Editing a minibinder against a helicase-associated domain

How does a small helical protein grip a surface where aromatic rings lie among arginines and lysines? It has to cover the rings without stranding the neighbouring charges away from water. That is the problem posed by our target, a helicase-associated domain-containing protein from a Planctomycetaceae bacterium.

The target sequence: MDNNLRFQWYVVALRQFASREGHCRVPALHVEVLEGMEVKLGSFVSYQRQRRRKLREDLNLAQNRGDLEAVRKLESTMRKFKEREEELEAIAGWAWGPLRPGPSSKAARNREIKQLYGNGTQVKALADRYELSRQRIHQIVGPGALTNA

The starting minibinder, 78 residues long: SMSPKQVAVLKAKVKKQIAKSQGKPKLLAVLRKIAKKSEESPETGLTDDEMEEVFFDLMEYLPSEAGGEFIAIQDLPS

The two are predicted to dock like this:
Amino acid sequence: MDNNLRFQWYVVALRQFASREGHCRVPALHVEVLEGMEVKLGSFVSYQRQRRRKLREDLNLAQNRGDLEAVRKLESTMRKFKEREEELEAIAGWAWGPLRPGPSSKAARNREIKQLYGNGTQVKALADRYELSRQRIHQIVGPGALTNA
Amino acid sequence: SMSPKQVAVLKAKVKKQIAKSQGKPKLLAVLRKIAKKSEESPETGLTDDEMEEVFFDLMEYLPSEAGGEFIAIQDLPS
């Protein structure tokens, strides 16, 4: 079966999920039902995020060690997947993991941080998840965060 | 990159390993190991297109388990 057709099937499932849930934060174990068929959507989005993250990490390592042949190959691979990344990015609410909001989405990021904090997520875990300092997380959750705000 | 025959053999081995699991395969962990080994041995590893094909094949092969028994995948190094 053509990988492009298979990819599009999962994108349709993701659009259905996003339309229903209002976001693309699909739980890793989530199975979406599309047209009566089970689609392992959580695994799909995790794979897409993991592949992109691995390519970026491998490129950084290859650059640091001066492996120019590896750099060329990795850049070629990243170009091959660019169209797929653009298709995912076109879905409302899509974000690459870890969740790093752009400048225009800092308010949404901060609201999510406040919600997770209010639900019991620790400051250290939030700092790690959003790649922010503990001090920055405290600023986001407010002065009374530690006093049950 | 691997030949088509080598890819088919690898897919069969992965499917066999997952079928021998007690219903708790860690699919993304297996795929991450395969991808890492492909980087370490580029001449015998999978291309990214072949890796994607293996992913889709495995998604179609693996049974859907009720209630998320299809285990959440974690990176092999934490």
């Amino acid at each position: 079966m053509d990988n492009n057709l298979r990819f599009q099937w999962y994108v349709v499932a993701l659009r259905q999920f996003a339309s229903r849930e209002g976001h693309c934060r699909v739980p890793a174990l989530h199975v979406e039902v599309l047209e009566g068929m089970e689609v392992k959507l959580g695994s799909f989005v995790s794979y897409q995020r993991q592949r992109r993250r691995k390519l970026r990490e491998d490129l950084n390592l290859a650059q640091n060690r001066g492996d120019l042949e590896a750099v060329r190959k990795l850049e070629s691979t990243m170009r091959k997947f660019k169209e797929r990344e653009e298709e995912l990015e076109a879905i409302a609410g899509w974000a690459w993991g870890p969740l790093r909001p752009g400048p225009s989405s800092k308010a949404a990021r901060n609201r999510e941080i406040k919600q997770l904090y209010g639900n019991g997520t620790q400051v250290k875990a939030l700092a790690d998840r959003y790649e922010l300092s503990r001090q920055r997380i405290h600023q986001i959750v407010g002065p009374g965060a530690l006093t049950n705000a | 990159s691997m030949s088509p025959k080598q890819v088919a053999v690898l897919k069969a081995k992965v499917k066999k390993q997952i079928a021998k699991s007690q219903g708790k395969p860690k699919l993304l962990a297996v795929l991450r190991k395969i991808a890492k080994k492909s980087e370490e041995s580029p001449e015998t590893g999978l291309t990214d297109d072949e890796m994607e094909e293996v992913f889709f094949d495995l998604m179609e092969y693996l049974p859907s388990e009720a209630g998320g028994e299809f285990i959440a995948i974690q990176d092999l190094p934490s």

Nothing here is measured in a laboratory; every structure and every outcome is a computed prediction.

At the start, the binder's third helix sets Phe55, Phe56 and Met59 against a patch that includes target Tyr10, Phe44 and Tyr47. Around them, binder Glu52 pairs with target Arg51 and Arg84, and binder Asp57 and Glu60 with target Arg6. The second and fourth helices add flanking contacts. Each round edits the best design so far, which we call the template.

1. Binder Glu53, in the third helix, only grazes target Asn3 and Arg6. Does p.Glu53Tyr raise, lower or preserve binding? Result: It lowers predicted binding, and the edit is dropped. The variant has no reliable placement on the target. Perhaps a negative charge near target Arg6 helps even without a salt bridge, or the ring is too bulky here.

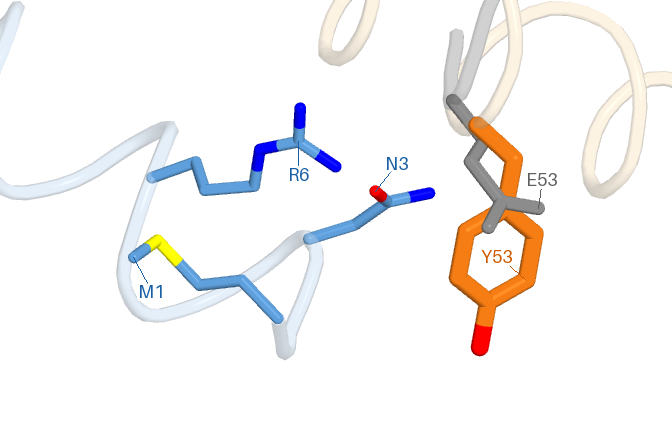
The p.Glu53Tyr edit on the template's pose, with the old side chain gray, the new one orange, and target Met1, Asn3 and Arg6 blue. Here and below, any dashes link polar atoms that lie close in one sampled model; the text goes by what most predictions agree on, which may be fewer bonds.

2. Binder Leu62, in a loop, shares a backbone hydrogen bond with target Lys40. In the fourth helix, Ile71 brushes target Leu29, and Ala72 has no lasting partner. How is binding affected by p.Leu62Ile + p.Ile71Arg + p.Ala72His? Result: It isn't, really, in the prediction, so the template stays. The binder shifts, resting Arg71 against target Met37, while Ile62 and His72 skim target Glu38 and Met1, respectively. Hydrogen bonds from binder positions 59, 62 and 64 disappear, so gains and losses may cancel.

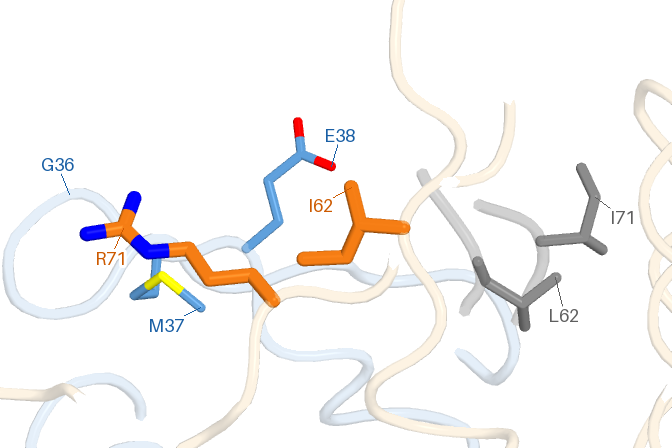
The p.Leu62Ile + p.Ile71Arg edits with target Gly36, Met37 and Glu38, the old binder overlaid on the new pose.

3. Binder Asp75, in the fourth helix, makes no consistent contact with the target. Is p.Asp75Glu an upgrade? Result: No, a predicted downgrade, and it is not kept. No trustworthy pose emerges. The edit retains the charge and adds just one methylene, and the contacts do not explain the loss.

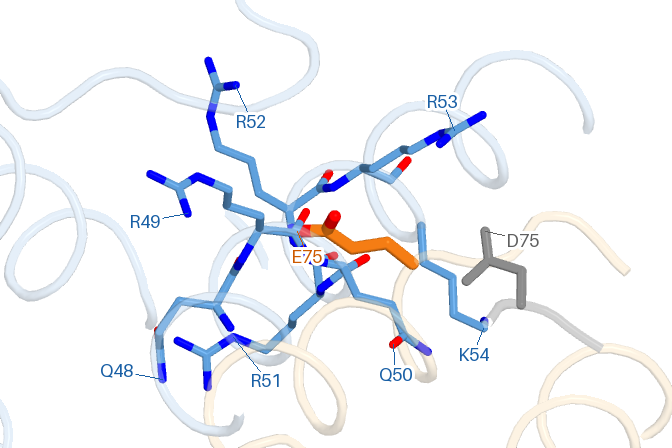
The p.Asp75Glu edit on the template's pose, with target Gln48 through Lys54.

4. Binder Pro63, in the loop before the fourth helix, lightly touches target Lys40. Does p.Pro63Tyr raise, lower or preserve binding? Result: It lowers modelled binding and leaves the pose uncertain, so proline stays. Because proline restricts the backbone, its value may lie in shaping the loop.

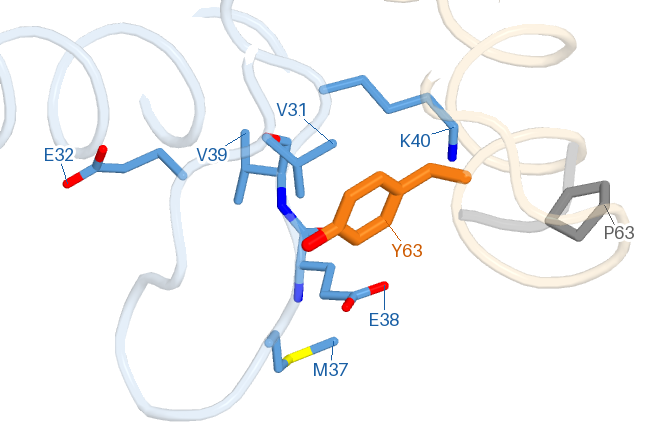
The p.Pro63Tyr edit on the template's pose, with target Val31, Glu38 and Lys40.

5. Binder Asp49, early in the third helix, has a backbone hydrogen bond with target Asn3. How is binding affected by p.Asp49Tyr? Result: Negatively, by prediction, and the template is unchanged. The complex cannot be modelled with confidence. The ring may fit poorly, or the acid may be missed beside so basic a surface.

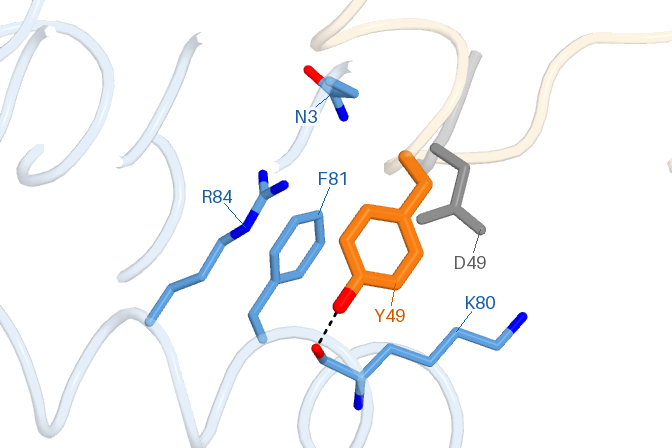
The p.Asp49Tyr edit with target Asn3, Lys80, Phe81 and Arg84.

6. Take the same binder Asp49, with its backbone link to target Asn3. Is p.Asp49Met an upgrade? Result: No, a computed downgrade, again without a dependable pose, and aspartate remains. A flexible chain loses ground just as a ring does, which suggests that the position favors aspartate's charge or small size.

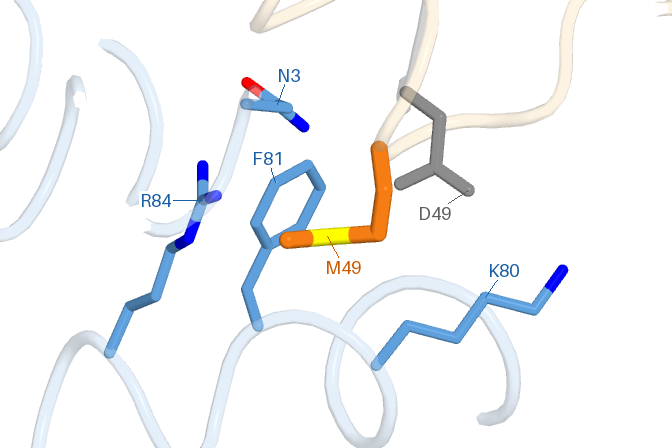
The p.Asp49Met edit with target Asn3, Lys80, Phe81 and Arg84.

7. Binder Glu52, in the third helix, forms salt bridges with target Arg51 and Arg84. Does p.Glu52His raise, lower or preserve binding? Result: It is predicted to lower it, and is set aside. The binder finds no clear placement. Histidine is mostly neutral and probably cannot replace a carboxylate between arginines.

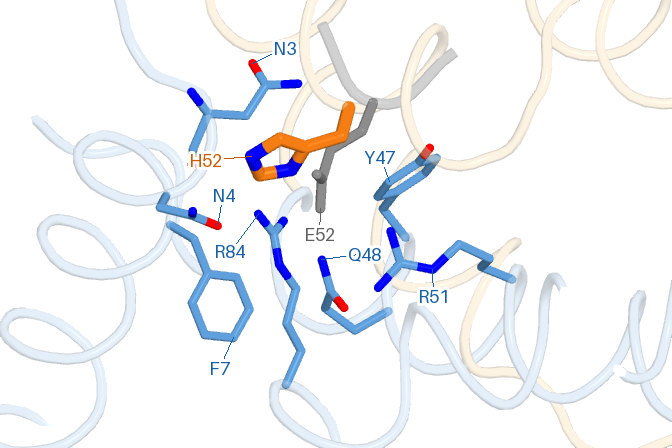
The p.Glu52His edit on the template's pose, with target Asn3, Arg51 and Arg84.

8. Binder Ser64, at the start of the fourth helix, lies against target Glu38 and hydrogen-bonds to it. How is binding affected by p.Ser64Pro? Result: Positively, by a large predicted margin, and this variant becomes the template. The binder repositions, with Pro64 nestling against target Leu29, Val31 and Lys40. Binder Met51 now meets target Arg51, Met59 reaches target Phe44, and Glu60 gains a backbone hydrogen bond with target Lys40. In the second helix, Leu28 leaves target Ser46 and Tyr47, and Glu39 loses its salt bridge to target Lys54. Proline suits a helix's first turn and offers a nonpolar ring, either of which may favor this arrangement.

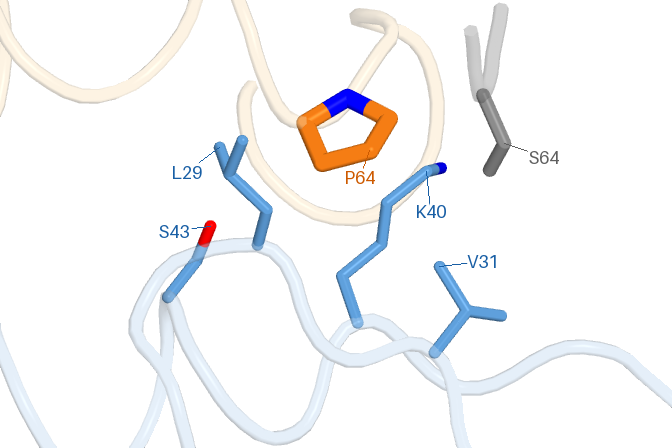
The p.Ser64Pro edit with target Leu29, Val31, Lys40 and Ser43, the old binder overlaid on the new pose.

9. In the new template, binder Phe55 rests on target Tyr47, and Gln74 on target Tyr47 and Arg51. Binder Met59 touches target Tyr10, Ser43 and Phe44, with a backbone hydrogen bond to Lys40. Is p.Phe55Met + p.Met59Ile + p.Gln74Gly an upgrade? Result: No, a steep predicted downgrade, and the template holds. Met55 keeps target Tyr47 and Ile59 meets target Tyr10, Ser43 and Tyr47, but Gly74 merely brushes target Lys54. Losing the glutamine's packing may matter, though this round alone cannot separate the edits.

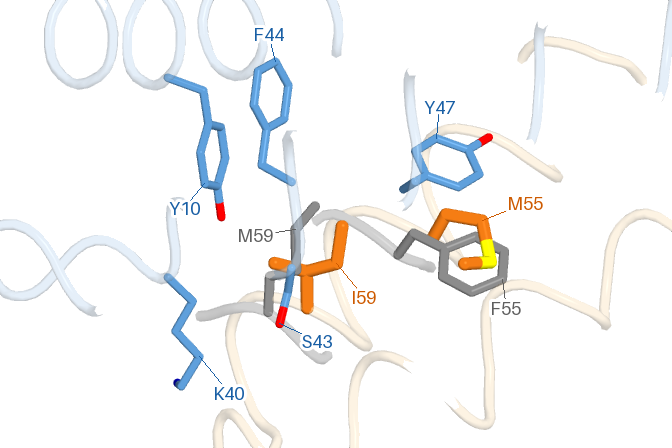
The p.Phe55Met + p.Met59Ile edits with target Tyr10, Ser43, Phe44 and Tyr47.

10. Binder Gln74 reaches from the fourth helix to target Tyr47 and Arg51. Does p.Gln74Gly alone raise, lower or preserve binding? Result: It sharply lowers predicted binding, so glutamine stays. No convincing pose remains. Glycine removes the side chain and tends to loosen helices, which could account for much of the previous round's loss.

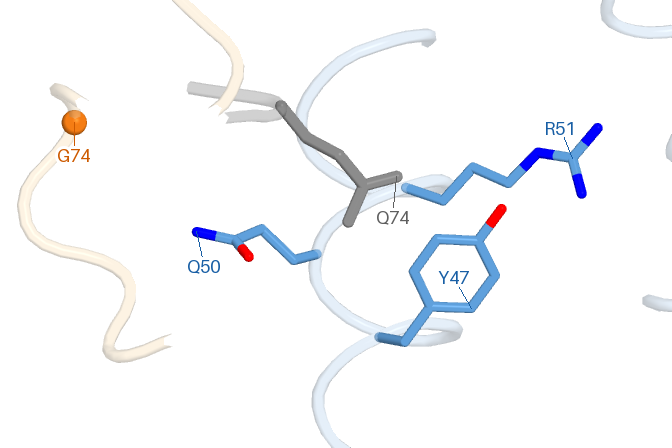
The p.Gln74Gly edit on the template's pose, with target Tyr47, Gln50 and Arg51.

11. Binder Asp48 pairs with target Arg51, while Glu60 pairs with target Arg6 and has its backbone bond to Lys40. Binder Ile71 now covers target Ser43, Ser46, Tyr47 and Gln50. How is binding affected by p.Asp48Tyr + p.Glu60Thr + p.Ile71Lys? Result: Very negatively, in the prediction, and none is kept. In a shifted pose, Tyr48 lies against target Arg51, Leu55, Thr77 and Phe81 and hydrogen-bonds to Asp58. Binder Lys71 pairs with target Glu131, but Thr60 scarcely reaches target Arg6, and Met59 leaves target Tyr10 and Phe44. The new contacts apparently cannot repay the lost salt bridges and central packing.

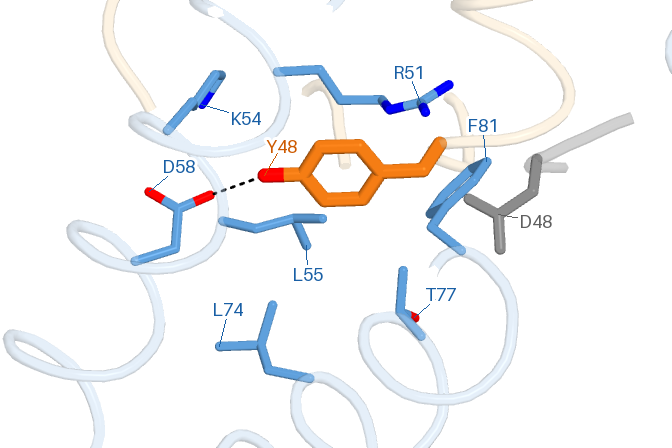
The p.Asp48Tyr edit with target Arg51, Leu55, Asp58, Thr77 and Phe81.

12. Binder Met59, in the third helix, sits against target Tyr10, Ser43 and Phe44. Is p.Met59Ile by itself an upgrade? Result: No, a modelled downgrade, and the template stands. Ile59 retains target Tyr10, Ser43 and the backbone bond with Lys40, but loses Phe44. The shorter, branched side chain probably lacks methionine's reach.

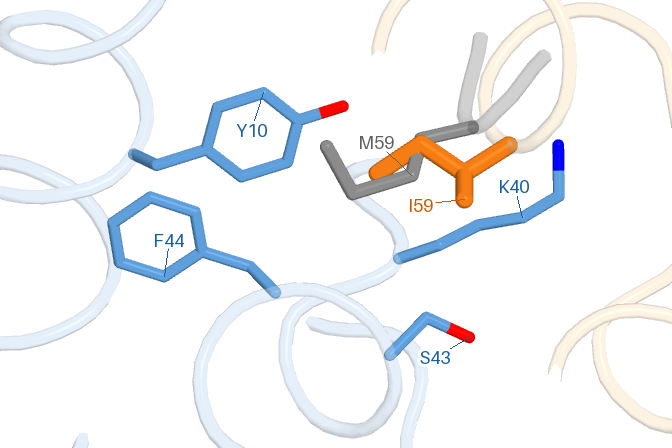
The p.Met59Ile edit with target Tyr10, Lys40, Ser43 and Phe44.

13. Binder Pro64 contacts target Leu29, Val31 and Lys40. Does p.Pro64Ala raise, lower or preserve binding? Result: It roughly preserves predicted binding, and the template keeps proline. Ala64 holds only target Leu29, binder Met51 moves from target Arg51 to Tyr47, and binder Glu60 loses its backbone bond. The proline ring thus seems dispensable. The earlier gain may owe more to placing a small nonpolar group here, or to giving up serine's bond with target Glu38.

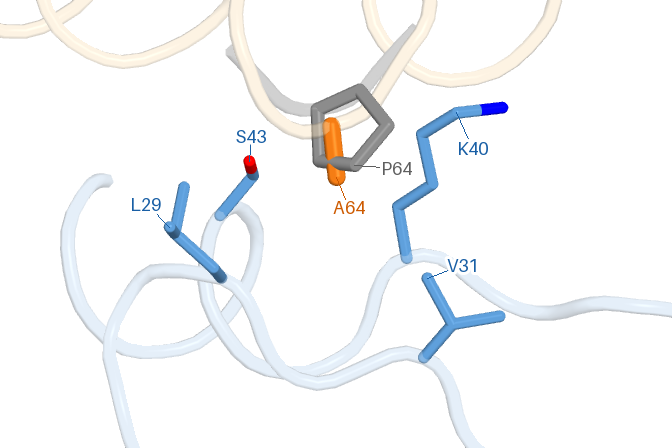
The p.Pro64Ala edit with target Leu29, Val31, Lys40 and Ser43.

14. Binder Glu53 grazes target Asn3 and Arg6, Glu65 grazes target Leu29, and Ile71 lies across target Ser43, Ser46, Tyr47 and Gln50. How is binding affected by p.Glu53Asp + p.Glu65Asn + p.Ile71Val? Result: Negatively, with a large computed loss, and the edits are discarded. The pose is unresolved. Each side chain gets shorter, and trimming the well-packed Ile71 is a plausible cause, but no variant isolates it.

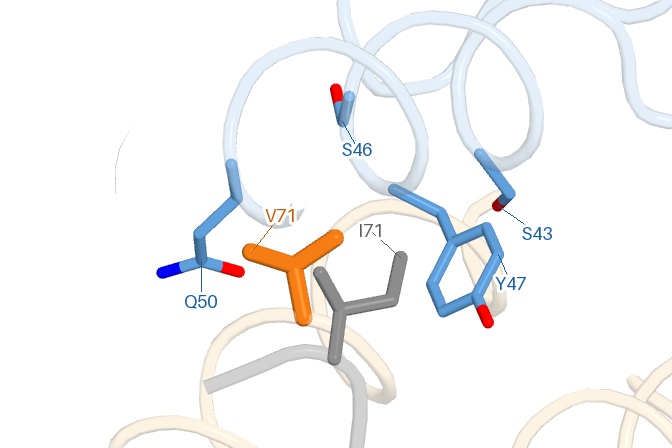
The p.Ile71Val edit on the template's pose, with target Ser43, Ser46, Tyr47 and Gln50.

15. Binder Phe55 touches target Tyr47, Met59 touches target Tyr10, Ser43 and Phe44, and Gly68, in the fourth helix, has no regular partner. Is p.Phe55Met + p.Met59Ile + p.Gly68Lys an upgrade? Result: Yes, a predicted upgrade, and all three enter the template. Met55 keeps target Tyr47, Ile59 meets target Tyr10, Lys40, Ser43 and Tyr47, and Lys68 leans on target Leu29. Binder Asp48 gains a salt bridge with target Lys80, while Met51 leaves target Arg51 and Ile71 leaves target Ser46. Lysine may add packing and steady the helix, but it is never tested alone. Since p.Met59Ile on its own is unfavorable, context evidently matters, and the credit goes to the combination.

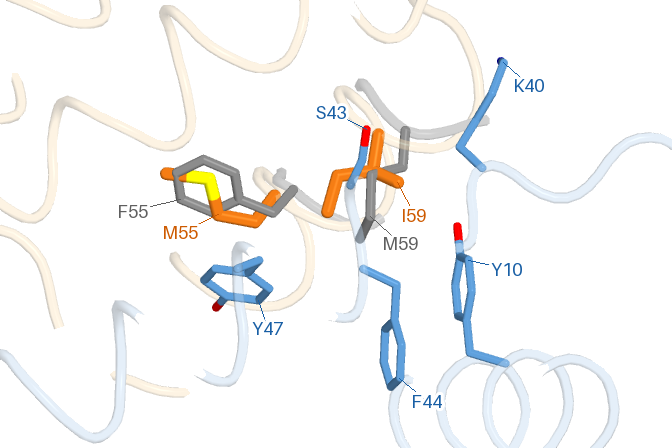
The p.Phe55Met + p.Met59Ile edits with target Tyr10, Lys40, Ser43, Phe44 and Tyr47.

16. Binder Glu52 bridges target Arg51 and Arg84, Glu60 pairs with target Arg6, and Asp75 just reaches target Gln50 and Lys54. Does p.Glu52Met + p.Glu60Tyr + p.Asp75Val raise, lower or preserve binding? Result: It greatly lowers predicted binding, and the template is retained. No credible placement emerges. Removing three acids probably undoes the charge pairing, although their separate shares are unknown.

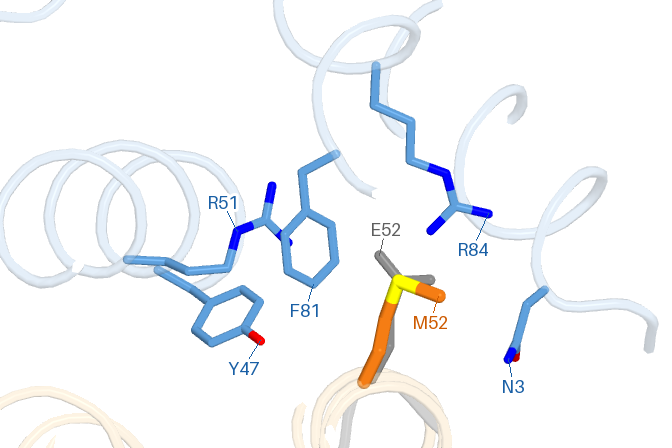
The p.Glu52Met edit with target Asn3, Tyr47, Arg51 and Arg84.

The best design overall carries p.Phe55Met + p.Met59Ile + p.Ser64Pro + p.Gly68Lys. It is predicted to bind far better than the start, with a confidently modelled interface.

Its sequence: SMSPKQVAVLKAKVKKQIAKSQGKPKLLAVLRKIAKKSEESPETGLTDDEMEEVMFDLIEYLPPEAGKEFIAIQDLPS

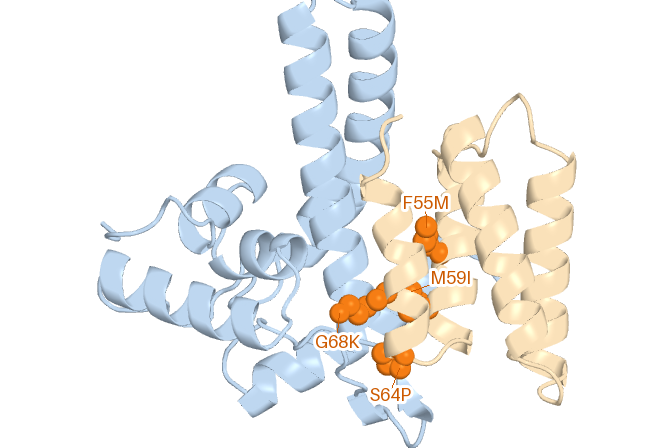
The whole final complex, with the target pale blue, the binder pale orange, and side chains that differ from the start as orange spheres.

So what does this target want from a binder? The predictions favor a nonpolar centre bordered by acids. Binder Phe56, never edited, lies against target Phe7, Tyr10 and Phe44, while Met55 and Ile59, adopted together with Lys68, cover target Tyr47. Around them, binder Glu52 pairs with target Arg51 and Arg84, Asp57 and Glu60 with target Arg6, and Asp48 with target Lys80.

On the fourth helix, they favor a small nonpolar residue at position 64, proline or alanine, facing target Leu29, where binder Lys68 also rests. Binder Gln74 should keep its reach to target Tyr47 and Arg51, and Ile71 probably its bulk against target Ser43 and Tyr47.

The predictions discourage glycine at binder position 74, tyrosine in place of Pro63, isoleucine at 59 as a lone edit, and the uncharged replacements tried at 49, 52 and 53. Even lengthening Asp75 is unfavorable in the starting design, so a residue with little contact is not necessarily free to change.